# Designing a minibinder for a rubredoxin-like domain

How can a small helical protein grip a surface where oily side chains lie beside charges of both signs? It has to cover the nonpolar groups without stranding the charged ones away from water or a partner. That is the problem at this site on a bacterial rubredoxin-like domain-containing protein.

Target: MAFYRCLICGEIYMGSKGPTNCPFCGAGDKYLISAEKWADENITMGELSDISRKNLKKALQLEVNNAPFYRNAMMNTKNIELQGIFKYLSKVEAEHASTLKKILRCEPPAPESGKEAAFSDDIENLKAAHKREKEAVAFYRQAAKEATEERVRKVFTALSEIESDHVALEADGLK

Starting binder: QLNSILEEFEDPRDLRIGRELVDQIERIMRDGDLFDPDDQRELRRLLRQFFDLYSEVKRRQRQ

A model of the two together, with the target as the first chain:
Amino acid sequence: MAFYRCLICGEIYMGSKGPTNCPFCGAGDKYLISAEKWADENITMGELSDISRKNLKKALQLEVNNAPFYRNAMMNTKNIELQGIFKYLSKVEAEHASTLKKILRCEPPAPESGKEAAFSDDIENLKAAHKREKEAVAFYRQAAKEATEERVRKVFTALSEIESDHVALEADGLK
Amino acid sequence: QLNSILEEFEDPRDLRIGRELVDQIERIMRDGDLFDPDDQRELRRLLRQFFDLYSEVKRRQRQ
Repeated sequence: MAFYRCLICGEIYMGSKGPTNCPFCGAGDKYLISAEKWADENITMGELSDISRKNLKKALQLEVNNAPFYRNAMMNTKNIELQGIFKYLSKVEAEHASTLKKILRCEPPAPESGKEAAFSDDIENLKAAHKREKEAVAFYRQAAKEATEERVRKVFTALSEIESDHVALEADGLK
Repeated sequence: QLNSILEEFEDPRDLRIGRELVDQIERIMRDGDLFDPDDQRELRRLLRQFFDLYSEVKRRQRQ
């Protein structure tokens, strides 16, 4: 039994071997290290640049919108497999919001009106999710390029990878 | 192993707090249901607290 800690979200995983992805935020195994080697990068990062503060605030709003959207999609679907997928995505987006607010050291915003609403139809929810996640991938990639802070660059890079996995998952669901 | 990590703690106050967290973690692992969401949530919270303490202890002792 060993303890692993995610470089992105900071959560602790306990298991006989490292998981392929962080079960809390979805980050790839390259971000999972022995918990004994982990140090809090938020403490050593220093001051946020104006552009990173702006990008982090936008990212936090997107994640706060998406978590309840997926929860509502979960509650609306009668498909057991999609119910599990939407539940997972809701939890992951909430973990992303928690990670981002800790970097910003702020209170999270409320979801924007209407952004948390889901359709009754599974195909419409998958299409809406796919569109949102593709836009998020592009935004996170650009935000990573604009970041001068190593911690911020790492987080946005990981988020772009995680959201790309979501895009693939949603595409499979539309088949 | 959590007990071997506690051996690295030099400050008696840190050790007392760390031991209490380890005891709570070990009780959940021994007596709890790791498939129960409430036990999972509590274990996750305690592990986060313990490893946050450990990170801080290492930072202070590293000079």

The site spans the target's strand residues F3, R5, G10, E11, I12 and M14, with E36 on a helix and W38 in a loop. Every swap is made in the 63-residue binder, and each variant is built on the running best and compared with it. All structures and binding effects here are computed estimates that only experiments could confirm.

## S4K/D23R/S55A

Binder S4 and D23 have no steady target contact, while S55, in helix 3, grazes target R5 and W38. What do two positive charges and an alanine do?

Result: Predicted affinity increases, and this variant becomes the running best. A55 packs against target W38, while K4 and R23 make no steady contact. A methyl group may suit the tryptophan better than a hydroxyl, though this variant cannot separate the three swaps.

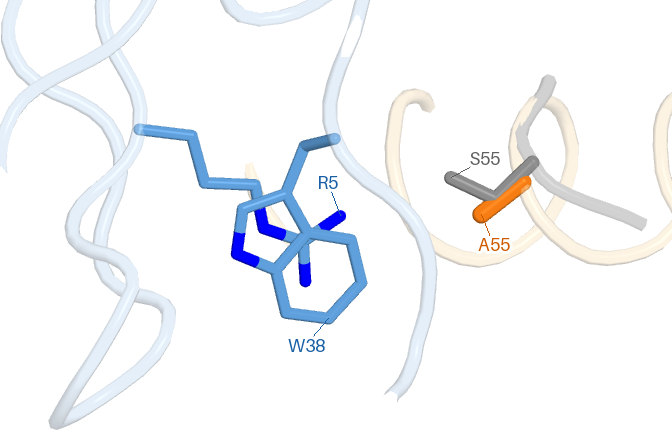
S55A beside target R5 and W38, with the old side chain in gray, the new one in orange and target residues in blue. Dashes in these pictures mark polar contacts in a single prediction; the description keeps to bonds found in a majority of the models.

## I5L

Binder I5, in helix 1, lies against target E36 in the starting design but has no steady contact in the running best. Does its isomer leucine behave differently?

Result: The swap is predicted to be beneficial and is kept. L5 packs against target E36, although binder K58 loses its hydrogen bond to that residue's backbone. Leucine branches farther from the main chain, which may improve both its reach and the helix's stability.

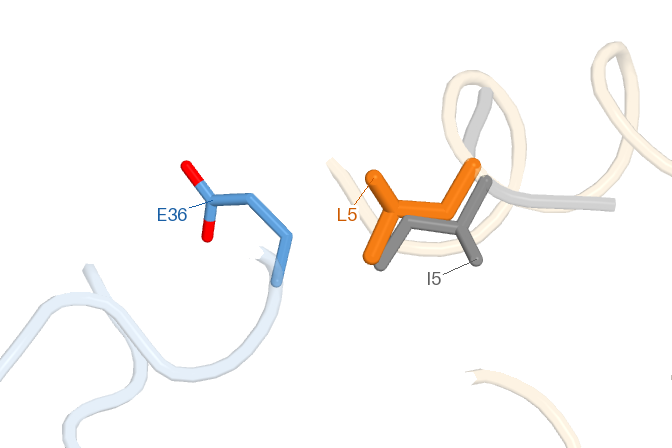
I5L with target E36.

## L2Q/R44K/F51Y

Binder L2 rests on target F3, and R44 on target F24. Binder F51 lies against target F3, I12 and A35, with its backbone hydrogen-bonded to R5. How do glutamine, lysine and tyrosine compare?

Result: The set is predicted to be neutral and is not kept. The binder shifts, and Q2 has no steady contact. K44 touches target E11 and F24 and forms a salt bridge with E95, while Y51 retains the ring's packing and hydrogen-bonds to the target's A35 backbone. Gains and losses may cancel.

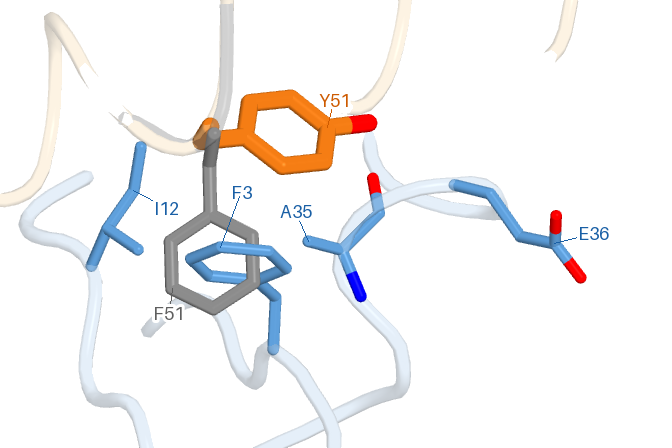
F51Y with target F3, I12, A35 and E36, the old binder laid onto the new pose.

## F51L

The ring of binder F51, in helix 3, spans target F3, I12 and A35. What happens with a smaller, aliphatic side chain?

Result: Predicted affinity decreases sharply, and the binder can no longer be placed reliably. Since tyrosine is tolerated in the previous variant, this patch probably needs a broad, flat ring as well as nonpolar character.

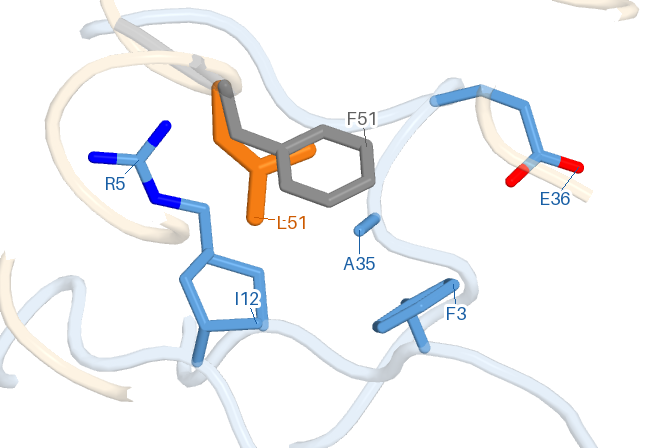
F51L with target F3, R5, I12, A35 and E36, the variant laid onto the earlier pose.

## Y54H

Binder Y54, about a turn farther along helix 3, leans on target E36. How does histidine fare there?

Result: It is inferior by the score and is dropped. H54 still touches target E36, and binder K58 regains its hydrogen bond, but the one from binder F51 to target R5 disappears. The smaller ring may support this part of the interface less well.

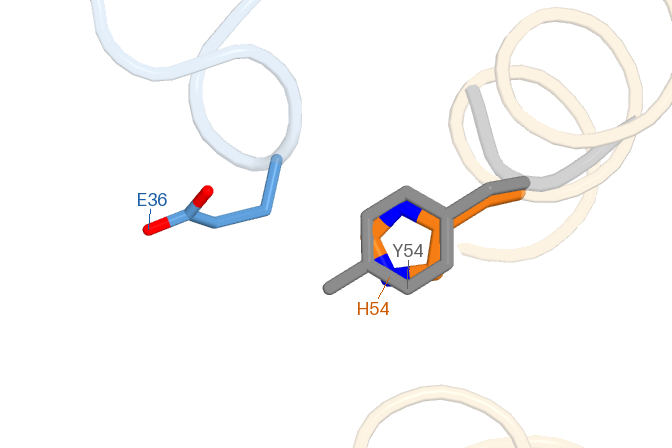
Y54H with target E36.

## L2F/L47K/D52N

Binder L2 touches target F3, binder L47 covers target F3 and I12, and binder D52 forms a salt bridge with target R5. What follows from adding a ring, adding one charge and removing another?

Result: The combination is predicted to be strongly deleterious, with no dependable binding arrangement. Lysine on a nonpolar patch and the removal of the acid facing R5 are both plausible causes, but neither is isolated.

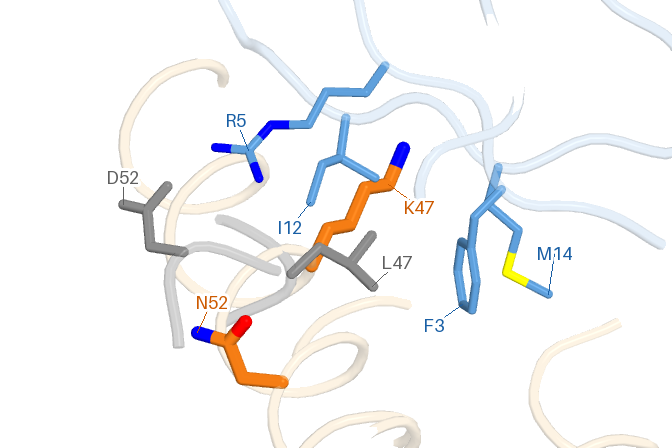
L47K and D52N with target F3, R5, I12 and M14.

## A55S

Binder A55 sits against target W38. What does a return to serine do on its own?

Result: Predicted affinity decreases, so alanine stays. S55 hydrogen-bonds to the target's W38 backbone, which apparently does not repay the loss of alanine's packing and helical preference. This suggests that S55A contributes to the first variant's gain.

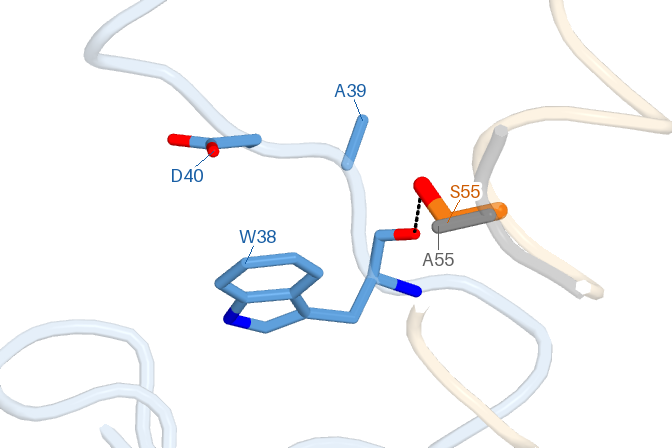
A55S with target W38, A39 and D40.

## Q1T/L47F/R48Q

Binder Q1 touches target F3, and L47 covers target F3 and I12. Binder R48 pairs with target E11 but also lies near the target's positive R5 and K102. How do threonine, phenylalanine and glutamine perform?

Result: The variant is far inferior by the score. T1 has no steady contact, F47 meets target F3 and M14, and Q48 hydrogen-bonds to the target backbone at G10 and I12. Binder M29 loses touch with target M14. The missing salt bridge or the extra bulk at 47 may be responsible.

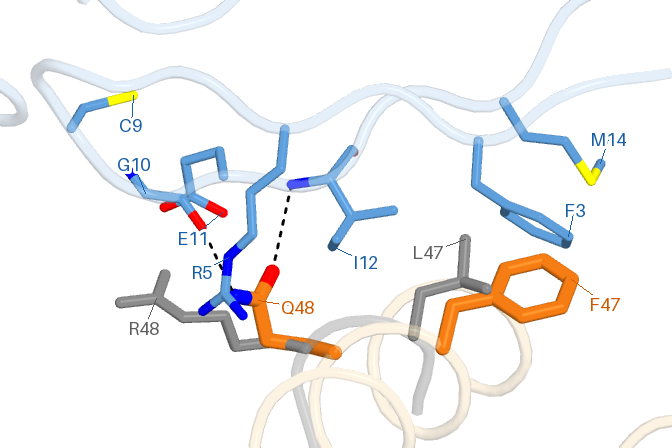
R48Q and L47F with target F3, R5, C9, G10, E11, I12 and M14.

## M29F/L43A/L47A

Binder M29, in helix 2, rests on target M14, which binder L43 only brushes. Binder L47 covers target F3 and I12. What comes of enlarging one side chain and shrinking two?

Result: Predicted affinity increases, and all three swaps are carried forward. F29 reaches target M1 and F3, A43 meets M14, and A47 keeps F3. Binder R44 and R48 now pack against target I12, and F51 gains target E36 while losing its hydrogen bond to R5. The alanines may make room for the ring and let helix 3 settle closer, though the credit belongs to the set.

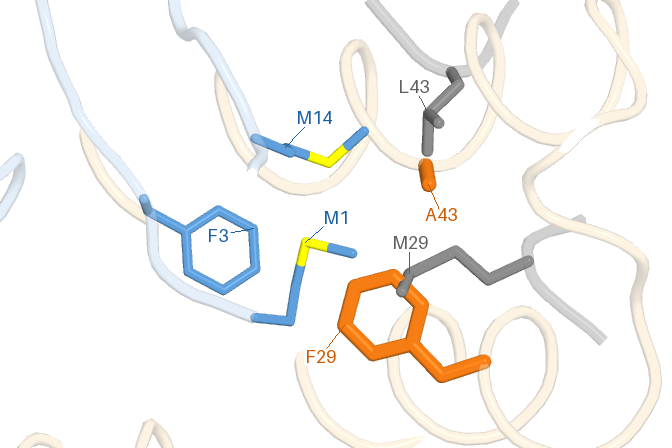
M29F and L43A with target M1, F3 and M14.

## A43Q/A47I/R48F

Binder A43 and A47 touch target M14 and F3, respectively. Binder R48 pairs with target E11 and lies on I12. What is the effect of glutamine, isoleucine and phenylalanine here?

Result: Together they are predicted to be highly deleterious. Q43 has no steady contact, I47 touches target F3 and I12, and F48 keeps I12 but cannot form the salt bridge. Binder F29 comes away from target M1 and F3, so the added bulk may be disrupting the snug fit.

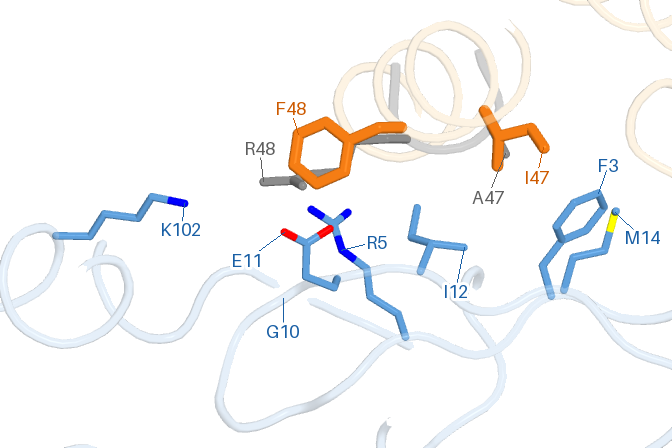
R48F and A47I with target F3, R5, G10, E11, I12, M14 and K102.

## R48E/F51E/Y54T

Binder R48 sits among target E11, R5 and K102, F51 covers target F3, I12, A35 and E36, and Y54 also touches E36. How does the site respond to two glutamates and a threonine?

Result: Predicted affinity decreases steeply, and no reliable complex emerges. Losing the ring at 51 could be enough, given F51L. Both new acids would also face target glutamates.

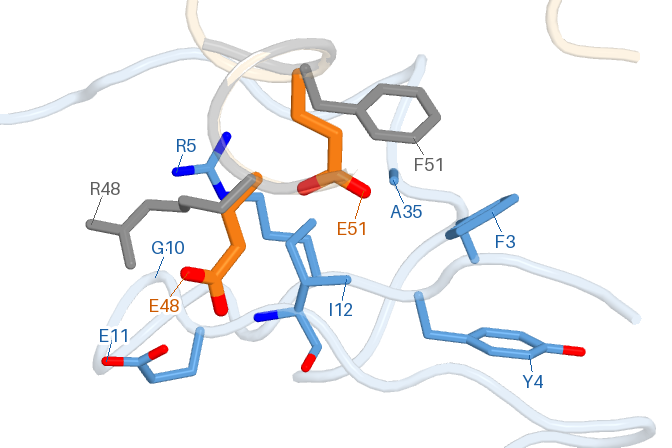
F51E and R48E with target F3, Y4, R5, G10, E11, I12 and A35, the variant laid onto the earlier pose.

## R62A

Binder R62, near the end of helix 3, has no steady target contact. Does trimming it matter?

Result: The swap is predicted to be neutral, and the running best stands. A62 makes no steady contact either, consistent with a position outside the interface.

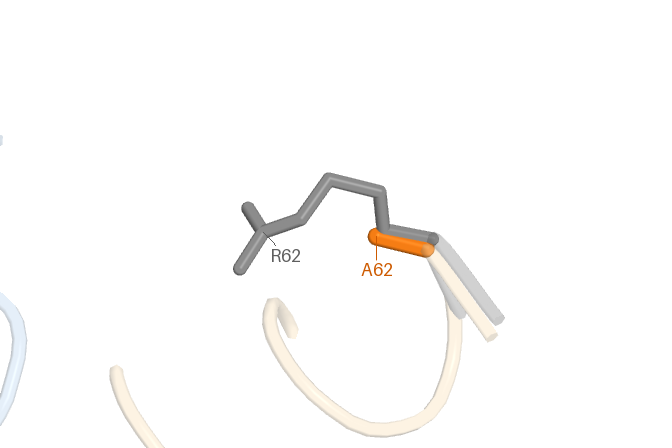
R62A, with no target residue close enough to be drawn.

## F35N/Q40N/R62A

Binder F35, in a loop, and R62 have no steady target contact, while Q40 skims target M14. What do two asparagines and an alanine do?

Result: The variant is superior by the score and becomes the running best. N35 and A62 stay clear, and N40 still only skims M14, but binder L34 now packs against target M1. Since R62A alone is neutral, the asparagines may help by reshaping the loop, although their own contacts do not explain the gain.

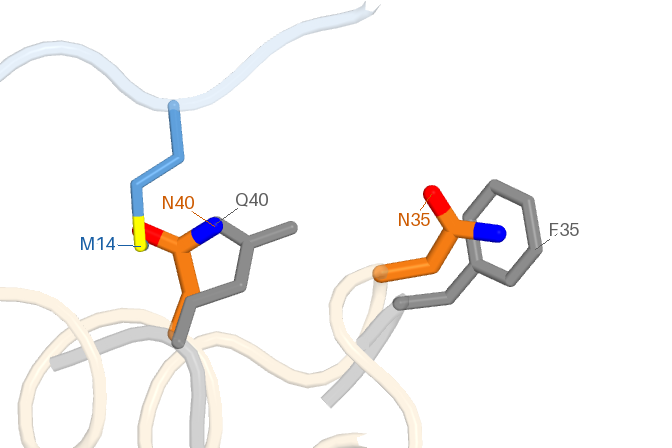
Q40N and F35N with target M14.

## F29L/L34I/A55Y

Binder F29 now covers target M1, F3 and M14, L34 touches target M1, and A55 touches target W38. What happens with leucine, isoleucine and tyrosine in their places?

Result: The set is predicted to be deleterious. L29 hardly reaches target M1 and F3, I34 touches M1 and M14, and Y55 meets A39 and D40 instead of W38. Weaker packing at 29 or the changed fit at 55 could account for the decline.

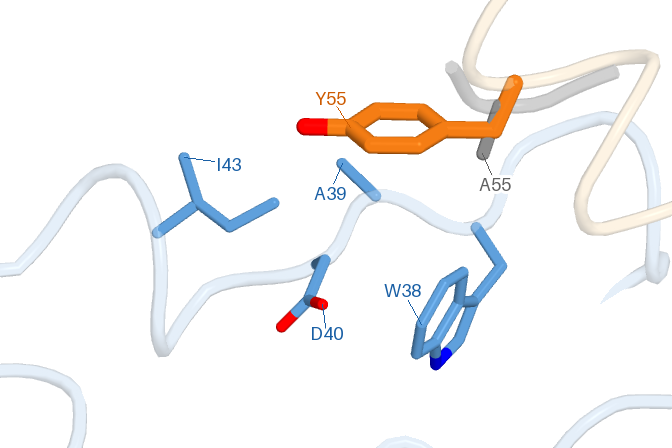
A55Y with target W38, A39, D40 and I43.

## L2V/F51A/R59M

Binder L2 and F51 both touch target F3, with F51 also covering I12, A35 and E36. Binder R59 grazes target I43. How do valine, alanine and methionine compare?

Result: This variant is greatly inferior by the score, and its position on the target is uncertain. Removing the ring at 51 is the likeliest cause, as with F51L.

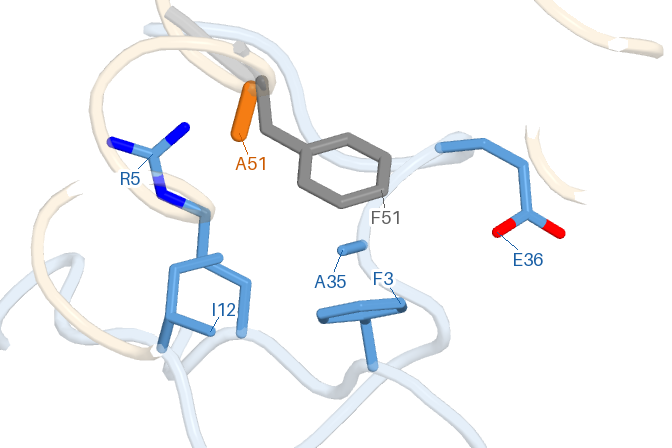
F51A with target F3, R5, I12, A35 and E36, the variant laid onto the earlier pose.

## D52S

Binder D52 forms a salt bridge with target R5. What changes with a small, uncharged polar group?

Result: Predicted affinity decreases, and aspartate stays. S52 hydrogen-bonds to target R5, and binder R48 is no longer close to the like charges of target R5 and K102. Neither change appears to make up for the lost ion pair.

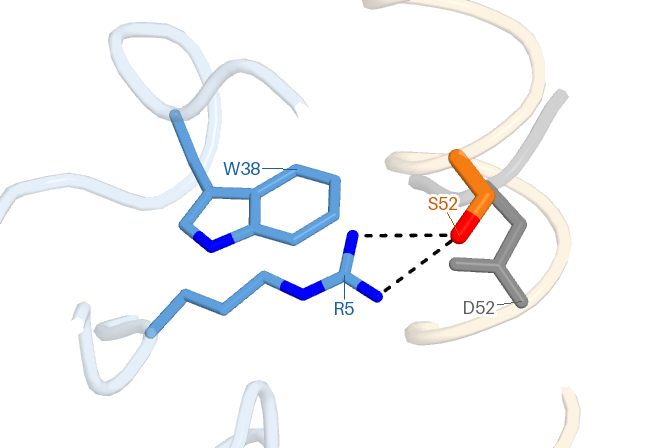
D52S with target R5 and W38.

## What does this target want from a binder?

The best design overall carries S4K/I5L/D23R/M29F/F35N/Q40N/L43A/L47A/S55A/R62A. It is far superior to the start by the score, and its interface is predicted with confidence.

Final binder: QLNKLLEEFEDPRDLRIGRELVRQIERIFRDGDLNDPDDNREARRLARQFFDLYAEVKRRQAQ

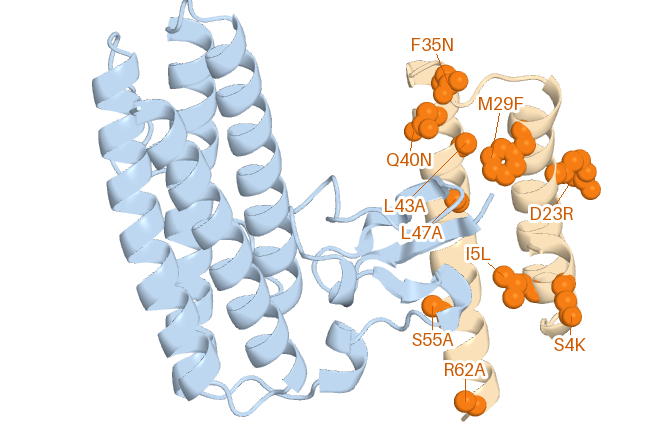
The final complex, with the target in pale blue, the binder in pale orange and side chains that differ from the start as orange spheres.

Above all, the predictions favor an aromatic ring at binder position 51, over target F3, I12 and A35. Next to it they favor phenylalanine at 29 together with alanines at 43 and 47, a combination that covers target M1, F3 and M14. Around the edge, they prefer leucine at 5 and tyrosine at 54 against target E36, and alanine at 55 against target W38.

Among the charges, the predictions favor aspartate at 52 opposite target R5. Binder R44 and R48 both pair with target E11, and every variant replacing R48 fares much worse despite the like charges near that arginine, although each also carries other swaps.

The changes to avoid, by these predictions, are removing the ring at 51, giving up a salt bridge or close packing for a hydrogen bond, and, less certainly, putting bulk or charge at 47.